Designing a minibinder against a bacterial transcriptional activator domain-containing protein

Target sequence: MNIPDTMLVIETLGLFRLSVAGKTVVTEWPDESLKLLFCSLLSPLDLYFTWDRICRSTWDVPATNTTRHRLDEHLIRPLNALLIREFGFTPLVSGPEGVRVNHDRIHVDAMDFYRTVLDGLRLMSIDDHPAALEALHRAGRLYTGNYLPGFTGKIITNTRTELESLYRTAVLDAGPIVRTFSYAGYVAHKGG

Starting binder: MRSPAARRRHRRYVRLFLRLEYRRFARRGLLPDFRPTMRRSFAGNDDLQFDVLDEFVDEYERR

In silico complex, binder last:
């Protein structure tokens, strides 16, 4: 386990679970909109979320100075306040362009999966097949189920679709043996 | 030398990588930098990667 004990660990593949130092944390969300916004911002598909994208996904309106400030005051700041109280650090960093998750303190399994798949594809594209297959093999072990099952929202459902597509087109197509590994360890089927 | 099947599989992975990178560049408004950046990434490789890149860009720019 290489994740520091001080990090907030978020599992999103197959379930939704928060933990610190290996212990599950139960968060009482004041309302569903804060939970959905937080989970939307966890998507590995973007380095940050522009205010326009958050406004459109949340309220189906474009970002203006007014809608941006309302989003910040009514959702981002309350969400940060909740999570600072629970975990002792600022989980969401906002600026003029948008909002991002504080990945120095937050570890997301879907981010590991996405980055590992992308690295495997990059390695394959430059003909480093042994390294590529190792990366895609690791990605297969990380993908333990659908992204945030049961959650709604445009960003979350688009992320779920994209991650499933990556799993099918990159990981499963790399070799059938990746799908047969269990949680107990590596079991490879060496088919010709 | 690689078999025809291995070459087809390699081309498919190159195209998948390019698709993901193209989306990232597009979302950032950096599409003019896409082709030069990919060519730098493929430096030192065979003509296959460059051929696939050219095909990919031609297809997506027609859309």
């Amino acid at each position: 386990m290489n994740i520091p004990d001080t990090m907030l660990v978020i599992e999103t593949l197959g379930l939704f679970r928060l933990s610190v130092a290996g212990k599950t944390v139960v968060t009482e969300w004041p309302d569903e909109s804060l939970k959905l916004l937080f989970c939307s911002l966890l998507s590995p598909l973007d380095l940050y979320f522009t205010w326009d994208r958050i406004c459109r996904s949340t309220w189906d309106v474009p970002a203006t100075n007014t809608t941006r400030h309302r989003l910040d005051e009514h959702l981002i700041r309350p969400l940060n306040a909740l999570l600072i109280r629970e975990f002792g650090f600022t989980p969401l960093v906002s600026g003029p362009e948008g909002v991002r998750v504080n990945h120095d303190r937050i570890h997301v399994d879907a981010m590991d999966f996405y980055r590992t798949v992308l690295d495997g594809l990059r390695l394959m594209s430059i003909d480093d097949h042994p390294a590529a297959l190792e990366a895609l093999h690791r990605a297969g072990r990380l993908y333990t189920g659908n992204y945030l099952p049961g959650f709604t929202g445009k960003i979350i459902t688009n992320t779920r679709t994209e991650l499933e597509s990556l799993y099918r087109t990159a990981v499963l197509d790399a070799g059938p043996i990746v799908r047969t590994f269990s949680y107990a360890g590596y079991v490879a089927h060496k088919g010709g | 030398m690689r078999s025809p099947a291995a070459r087809r599989r390699h081309r498919r992975y190159v195209r998948l990588f390019l698709r993901l990178e193209y989306r990232r560049f597009a979302r950032r408004g950096l599409l003019p930098d896409f082709r030069p950046t990919m060519r730098r990434s493929f430096a030192g490789n065979d003509d296959l990667q460059f051929d696939v890149l050219d095909e990919f860009v031609d297809e997506y720019e027609r859309r």

All structures and binding effects described here are computed predictions, not measurements.

The first variant is H10Q+L16S+N45Y. In the starting binder, our initial reference, His10 and Leu16 of helix 1 rest against target Asp127 and target Leu121 and Ala170, respectively, while loop residue Asn45 meets target Ile126. The predicted effect is negative. The variant cannot be placed reliably on the target. Serine gives up leucine's hydrophobic surface, a plausible cost, but the three mutations cannot be separated.

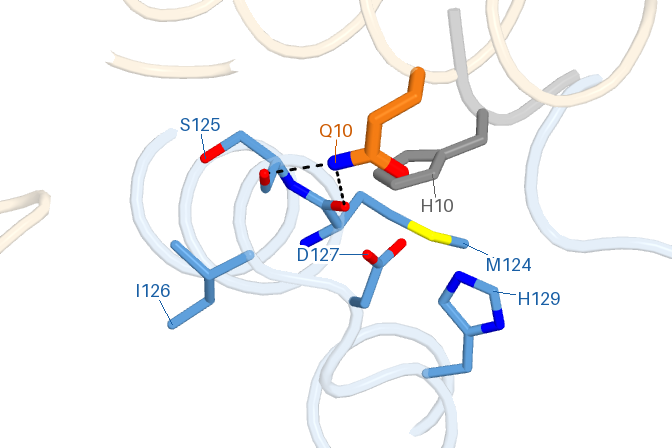
H10Q near target Met124, Ser125, Ile126 and Asp127, with the old side chain gray, the new one orange and target residues blue. Only one of the repeated predictions is pictured each time, with dashes for its possible hydrogen bonds; the description keeps to bonds found in a majority of the models.

Next comes E21L+R28K+N45D. Binder Glu21 and Arg28, in helix 1, only graze target Leu118 and Leu47, and Asn45 lies against target Ile126. This variant ranks worse, and its binding mode is uncertain. One possible cause is the new negative charge at binder position 45, in the vicinity of target Asp127.

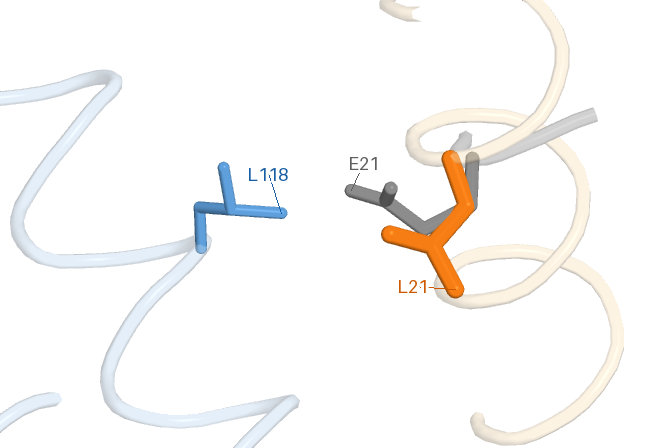
E21L beside target Leu118.

R27Y+R28G replaces two arginines late in helix 1. Binder Arg27 forms a salt bridge with target Asp46 but also lies near the like charge of target Arg53; Arg28 brushes target Leu47. The result is a predicted loss, with no dependable docked structure. Tyrosine cannot form the salt bridge and glycine tends to weaken helices, so either might contribute.

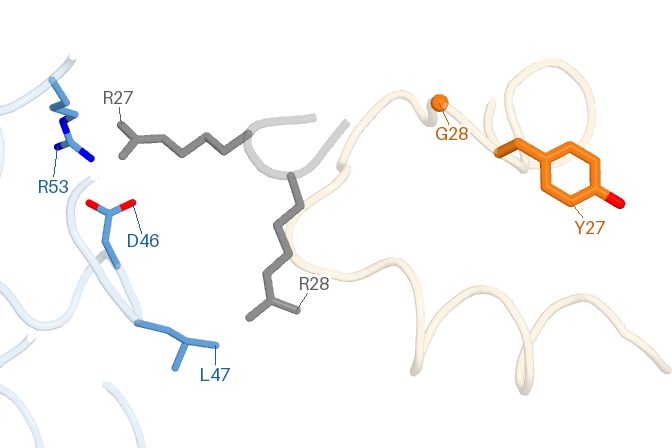
R27Y+R28G overlaid on the reference pose, near target Asp46, Leu47 and Arg53.

V14A trims a helix 1 valine that sits against target Ser125. It is predicted to be damaging. No clear pose emerges, but a single mutation does allow attribution: valine's branched side chain probably fills space that alanine leaves empty.

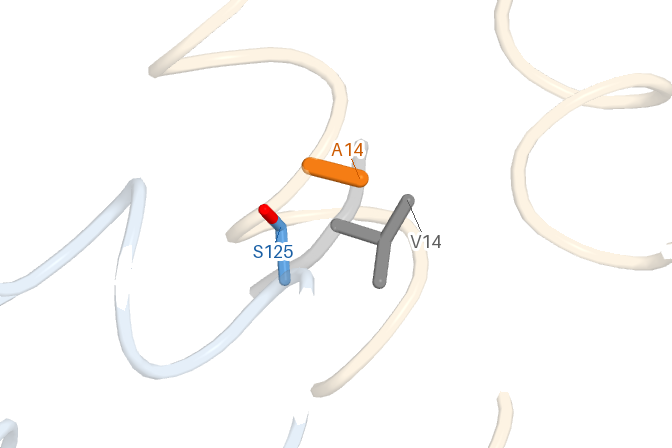
V14A beside target Ser125.

F17Y adds a hydroxyl to a helix 1 ring that lies across target Leu118, Leu121, Arg122 and Ser125. The variant is a better predicted binder and becomes the reference. Tyr17 keeps the same partners, while binder His10 gains a hydrogen bond to the backbone of target Ser125 and binder Arg24 settles against target Leu118. Tyrosine plausibly suits this partly greasy, partly polar patch, although no hydrogen bond from its hydroxyl is evident.

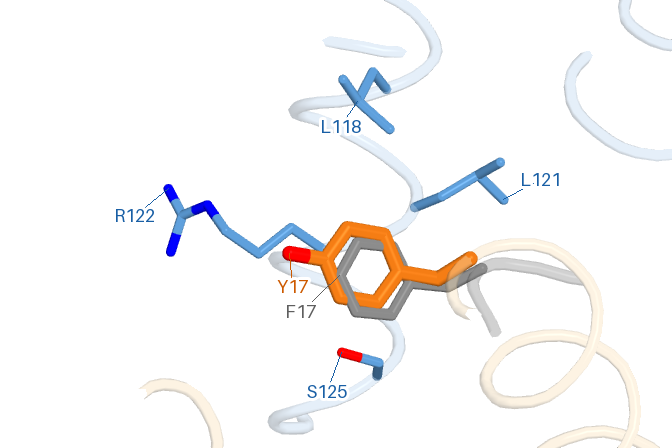
F17Y among target Leu118, Leu121, Arg122 and Ser125.

R12Y+Y13M+Y17H alters three helix 1 residues. Binder Arg12 pairs with target Asp173 and hydrogen bonds to the backbone of target Thr169. Binder Tyr13 contacts target Leu121, Met124 and Ala174, also bonding to the Ala174 backbone, and Tyr17 covers the patch just described. The predicted effect is strongly negative, and the docking becomes unreliable. Losing a salt bridge and both original tyrosine rings could easily explain this, though their shares are unknown.

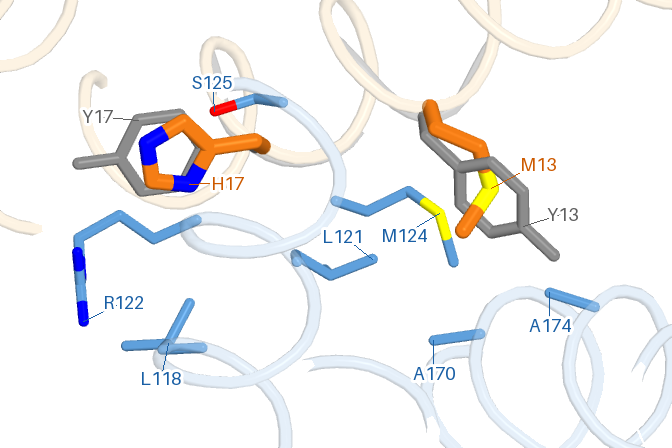
Y13M and Y17H near target Leu118, Leu121, Arg122, Met124, Ser125 and Ala174.

In R2Q+L16M+F42M, the binder residues replaced are loop Arg2, paired with target Asp127; Leu16, against target Leu121; and Phe42 of helix 2, against target Ile126. The variant ranks far worse and has no well-defined placement. Glutamine lacks the charge, and flexible methionines may fit less snugly than the side chains they replace.

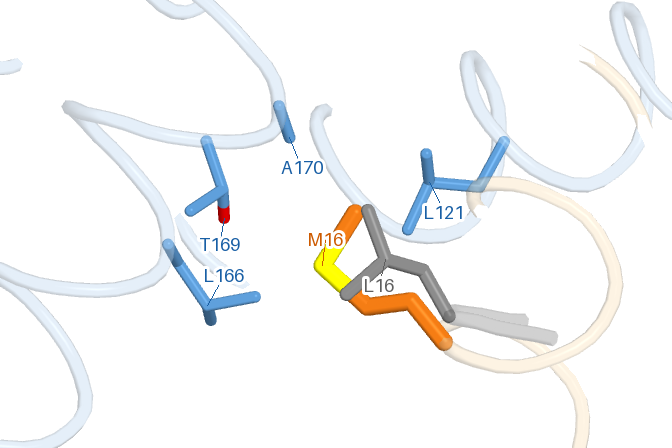
L16M near target Leu121, Leu166, Thr169 and Ala170.

R23F puts an aromatic ring where the binder's helix 1 forms a salt bridge with target Glu162. A large predicted loss follows. The new contacts cannot be read with confidence, but a rigid, nonpolar ring is probably a poor neighbor for this acidic part of the target.

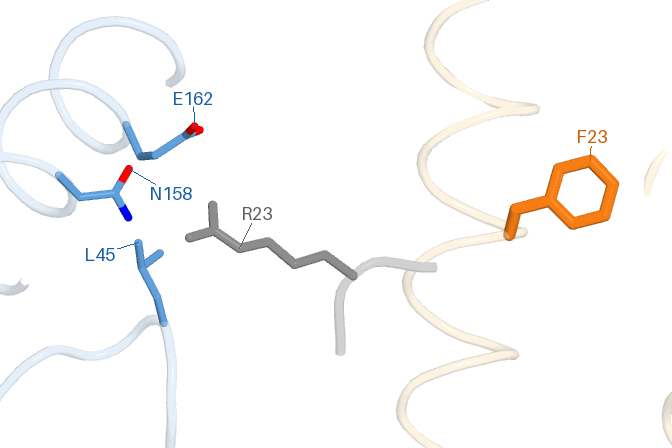
R23F overlaid on the reference pose, near target Leu45, Asn158 and Glu162.

R12E+Y17E introduces two acids, replacing binder Arg12, the partner of target Asp173 and Thr169, and Tyr17, which spans target Leu118, Leu121, Arg122 and Ser125. This is predicted to be very damaging, leaving the pose unresolved. Glu12 would likely repel target Asp173, and Glu17 would bring charge against target leucines, a cost that nearby target Arg122 may not repay.

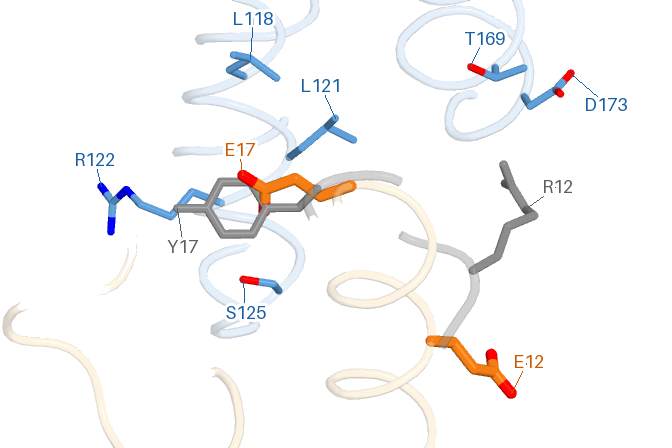
Y17E and R12E near target Leu118, Leu121, Arg122, Ser125, Thr169 and Asp173.

M1H changes the binder's first residue, which lies in a loop and has no lasting contact with the target. The variant is a much poorer predicted binder, without a trustworthy pose. The contacts do not explain this, a reason to hold the other explanations loosely.

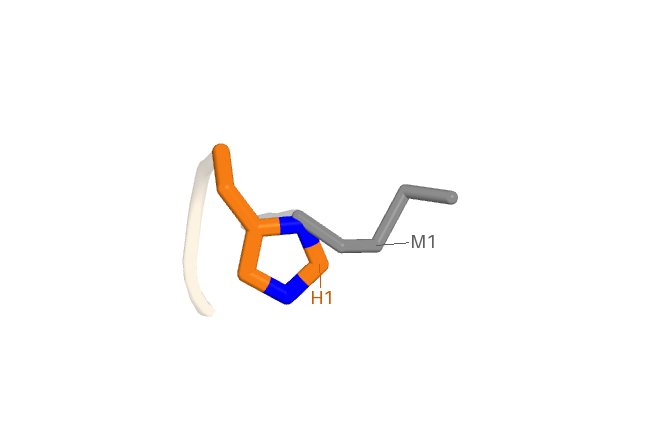
M1H, with no target residue near enough to be drawn.

Y17A+R24A+R27Y again concerns helix 1. Binder Tyr17 and Arg24 both touch target Leu118, the former also reaching target Leu121, Arg122 and Ser125, while Arg27 pairs with target Asp46. It ranks far worse, and no convincing complex is obtained. The two alanines presumably leave much of the target's hydrophobic patch uncovered, but neither is tested alone.

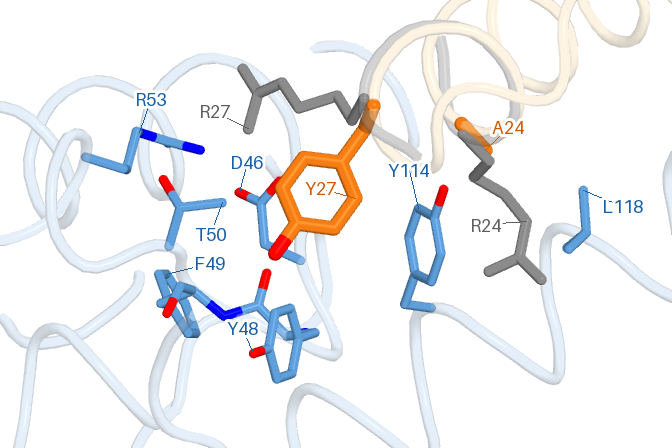
R27Y and R24A overlaid on the reference pose, near target Asp46, Arg53, Tyr114 and Leu118.

L16Y enlarges the binder leucine that meets target Leu121. The predicted effect is negative. Tyr16 keeps that contact and reaches target Thr169, and binder Arg24 picks up target Tyr114. However, binder Tyr13 loses target Leu121 and binder Tyr17 loses target Leu118. The larger ring seems to shift the helix, so a local contact comes at the neighbors' expense.

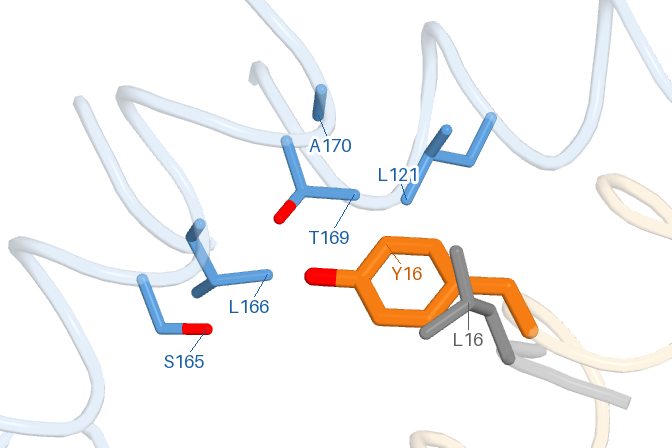
L16Y near target Leu121, Leu166, Thr169 and Ala170.

V14Q returns to the binder valine beside target Ser125, now with a longer, polar replacement. The outcome is a large predicted loss with an indeterminate pose. Since alanine also falls short, the site appears to favor a compact, nonpolar side chain of about valine's size.

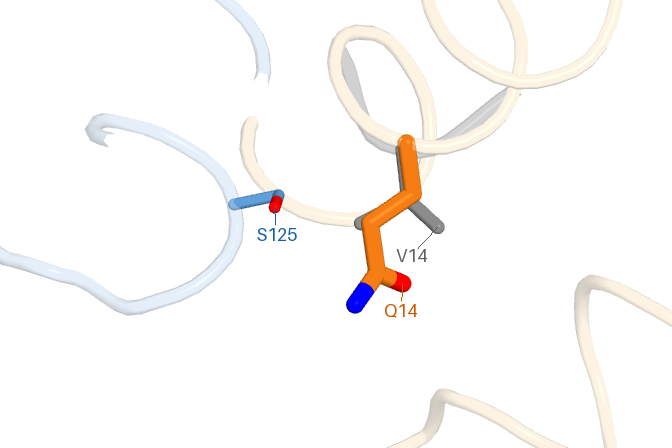
V14Q beside target Ser125.

Y13R+L16E+R23A places charges at binder Tyr13 and Leu16, which share target Leu121, and removes the salt bridge from binder Arg23 to target Glu162. The combination is predicted to be severely damaging. Its geometry is uncertain, but burying charged groups against hydrophobic surface is generally costly and may be the cause.

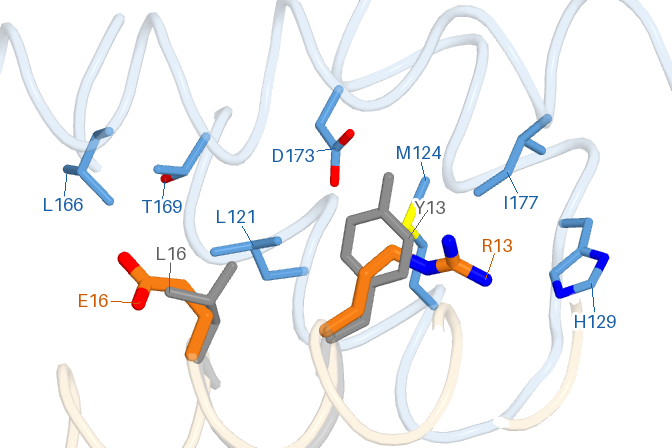
Y13R and L16E near target Leu121, Met124, Leu166, Asp173 and Ile177.

R27A+S41E+F50H touches all three helices. Binder Arg27 lies between target Asp46 and Arg53, Ser41 of helix 2 skims target Ile126, and Phe50 of helix 3 makes no persistent contact. This variant ranks better, and all three mutations enter the reference. Glu41 lies against target Arg122 and forms a salt bridge, while Ala27 and His50 have no steady partners. Binder Asn45 gains a hydrogen bond to the backbone of target Ile126, and binder Arg23 trades target Glu162 for target Leu45. The new charge pair and relief from target Arg53 may both help, but neither is isolated. Evidently the old salt bridges from binder positions 23 and 27 are dispensable in this setting.

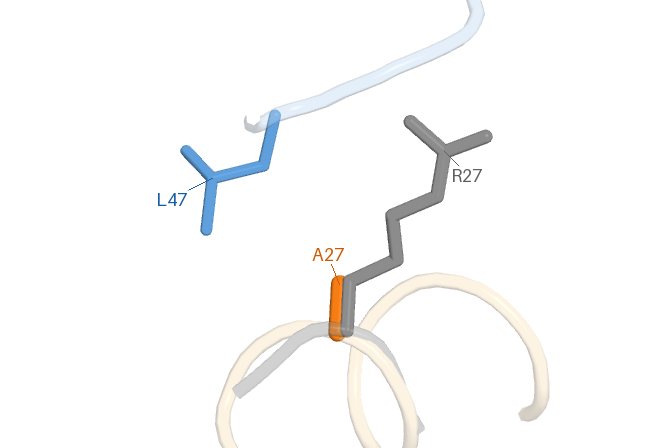
R27A near target Leu47, with the earlier binder overlaid on the variant's pose.

R19M+N45Q replaces binder Arg19, a helix 1 residue at the fringe of target Glu162, and Asn45, which touches target Ile126 and bonds to its backbone. It is a poorer predicted binder. Met19 finds no regular partner, Gln45 keeps the touch but loses the hydrogen bond, and binder Arg23 leaves target Leu45. Glutamine's extra methylene may misplace the amide, though losing a positive charge near target Glu162 could also matter.

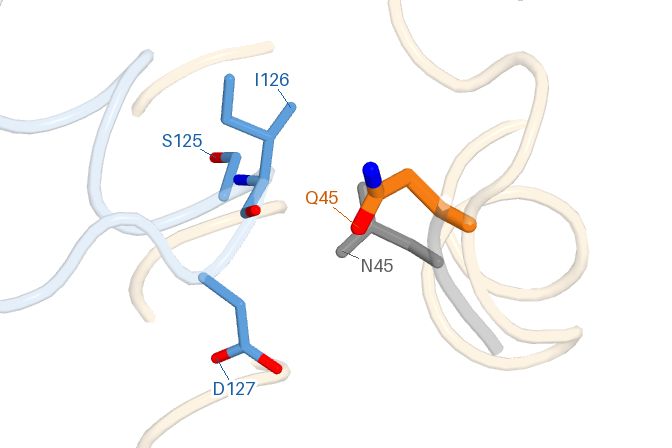
N45Q near target Ser125, Ile126 and Asp127.

L20F+E41L changes binder Leu20, which in helix 1 contacts target Leu118 and Leu166, and Glu41, the partner of target Arg122. The result is a predicted loss. Phe20 additionally reaches target Tyr114, and Leu41 touches target Arg122 and Ile126 but cannot form a salt bridge. Binder Tyr17, Glu21 and Arg24 all lose target Leu118. As with L16Y, extra bulk may displace neighbors, although the missing charge pair is an equally plausible cause.

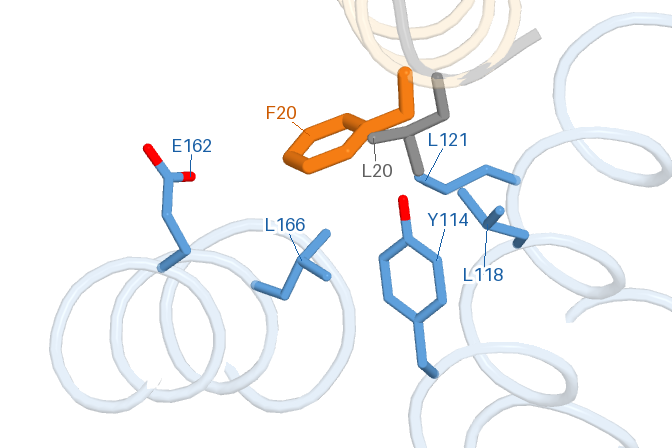
L20F near target Tyr114, Leu118, Leu121 and Leu166.

H10L+D58A replaces binder His10, now hydrogen bonded to the backbone of target Met124, and Asp58 of helix 3, which has no stable target contact. The pair is predicted to be advantageous and is carried forward. Leu10 only brushes target Met124 and Ser125, and Ala58 stays clear of the interface. These contacts do not account for the gain; both new residues favor helices, so a steadier fold is one possibility.

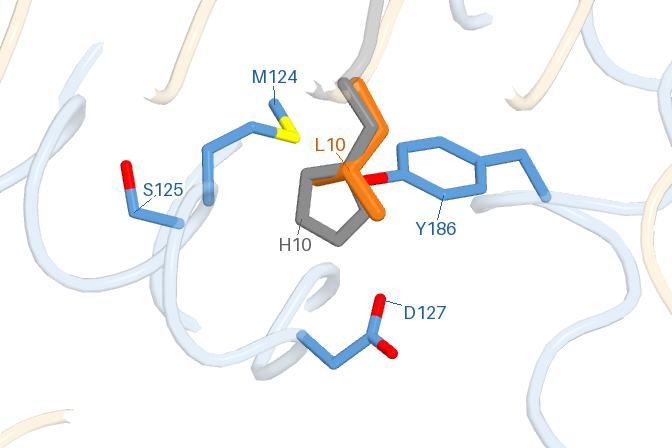
H10L near target Met124, Ser125 and Asp127.

The best design overall carries H10L+F17Y+R27A+S41E+F50H+D58A. It ranks far better than the start, and its interface is predicted with confidence.

Final binder: MRSPAARRRLRRYVRLYLRLEYRRFAARGLLPDFRPTMRREFAGNDDLQHDVLDEFVAEYERR

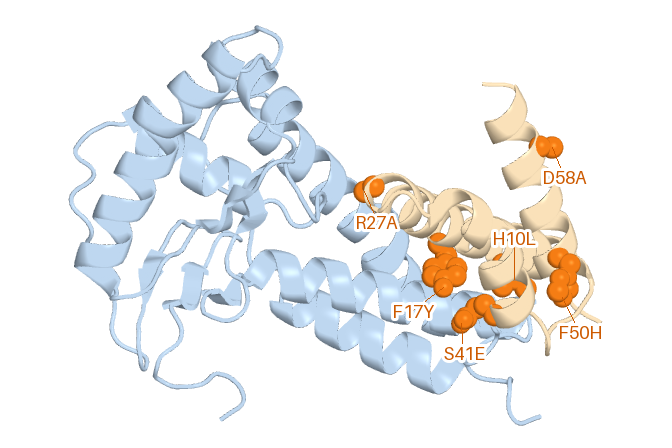
The whole final complex, with the target pale blue, the binder pale orange and side chains that differ from the start as orange spheres.

For this target, the predictions favor a binder helix covering target Leu118, Leu121, Met124, Ser125 and Leu166. On the binder, that means tyrosines at 13 and 17, valine at 14 and leucines at 16 and 20. The evidence is most direct at 14, 16 and 17, where single mutations are tested. Binder Phe42, Asn45 and Gln49 extend the interface over target Ser125 and Ile126, with the two amides bonding to the target backbone.

Around this core, the favored design matches charges: binder Arg2 with target Asp127, binder Arg19 with target Glu162, and binder Glu41 with target Arg122. The predictions argue against shrinking or lengthening binder Val14, placing bulky rings at 16 or 23 and, less certainly, adding bulk at 20 or charges at 13, 16 and 17. They reward a new contact most plausibly when the existing hydrophobic fit survives it.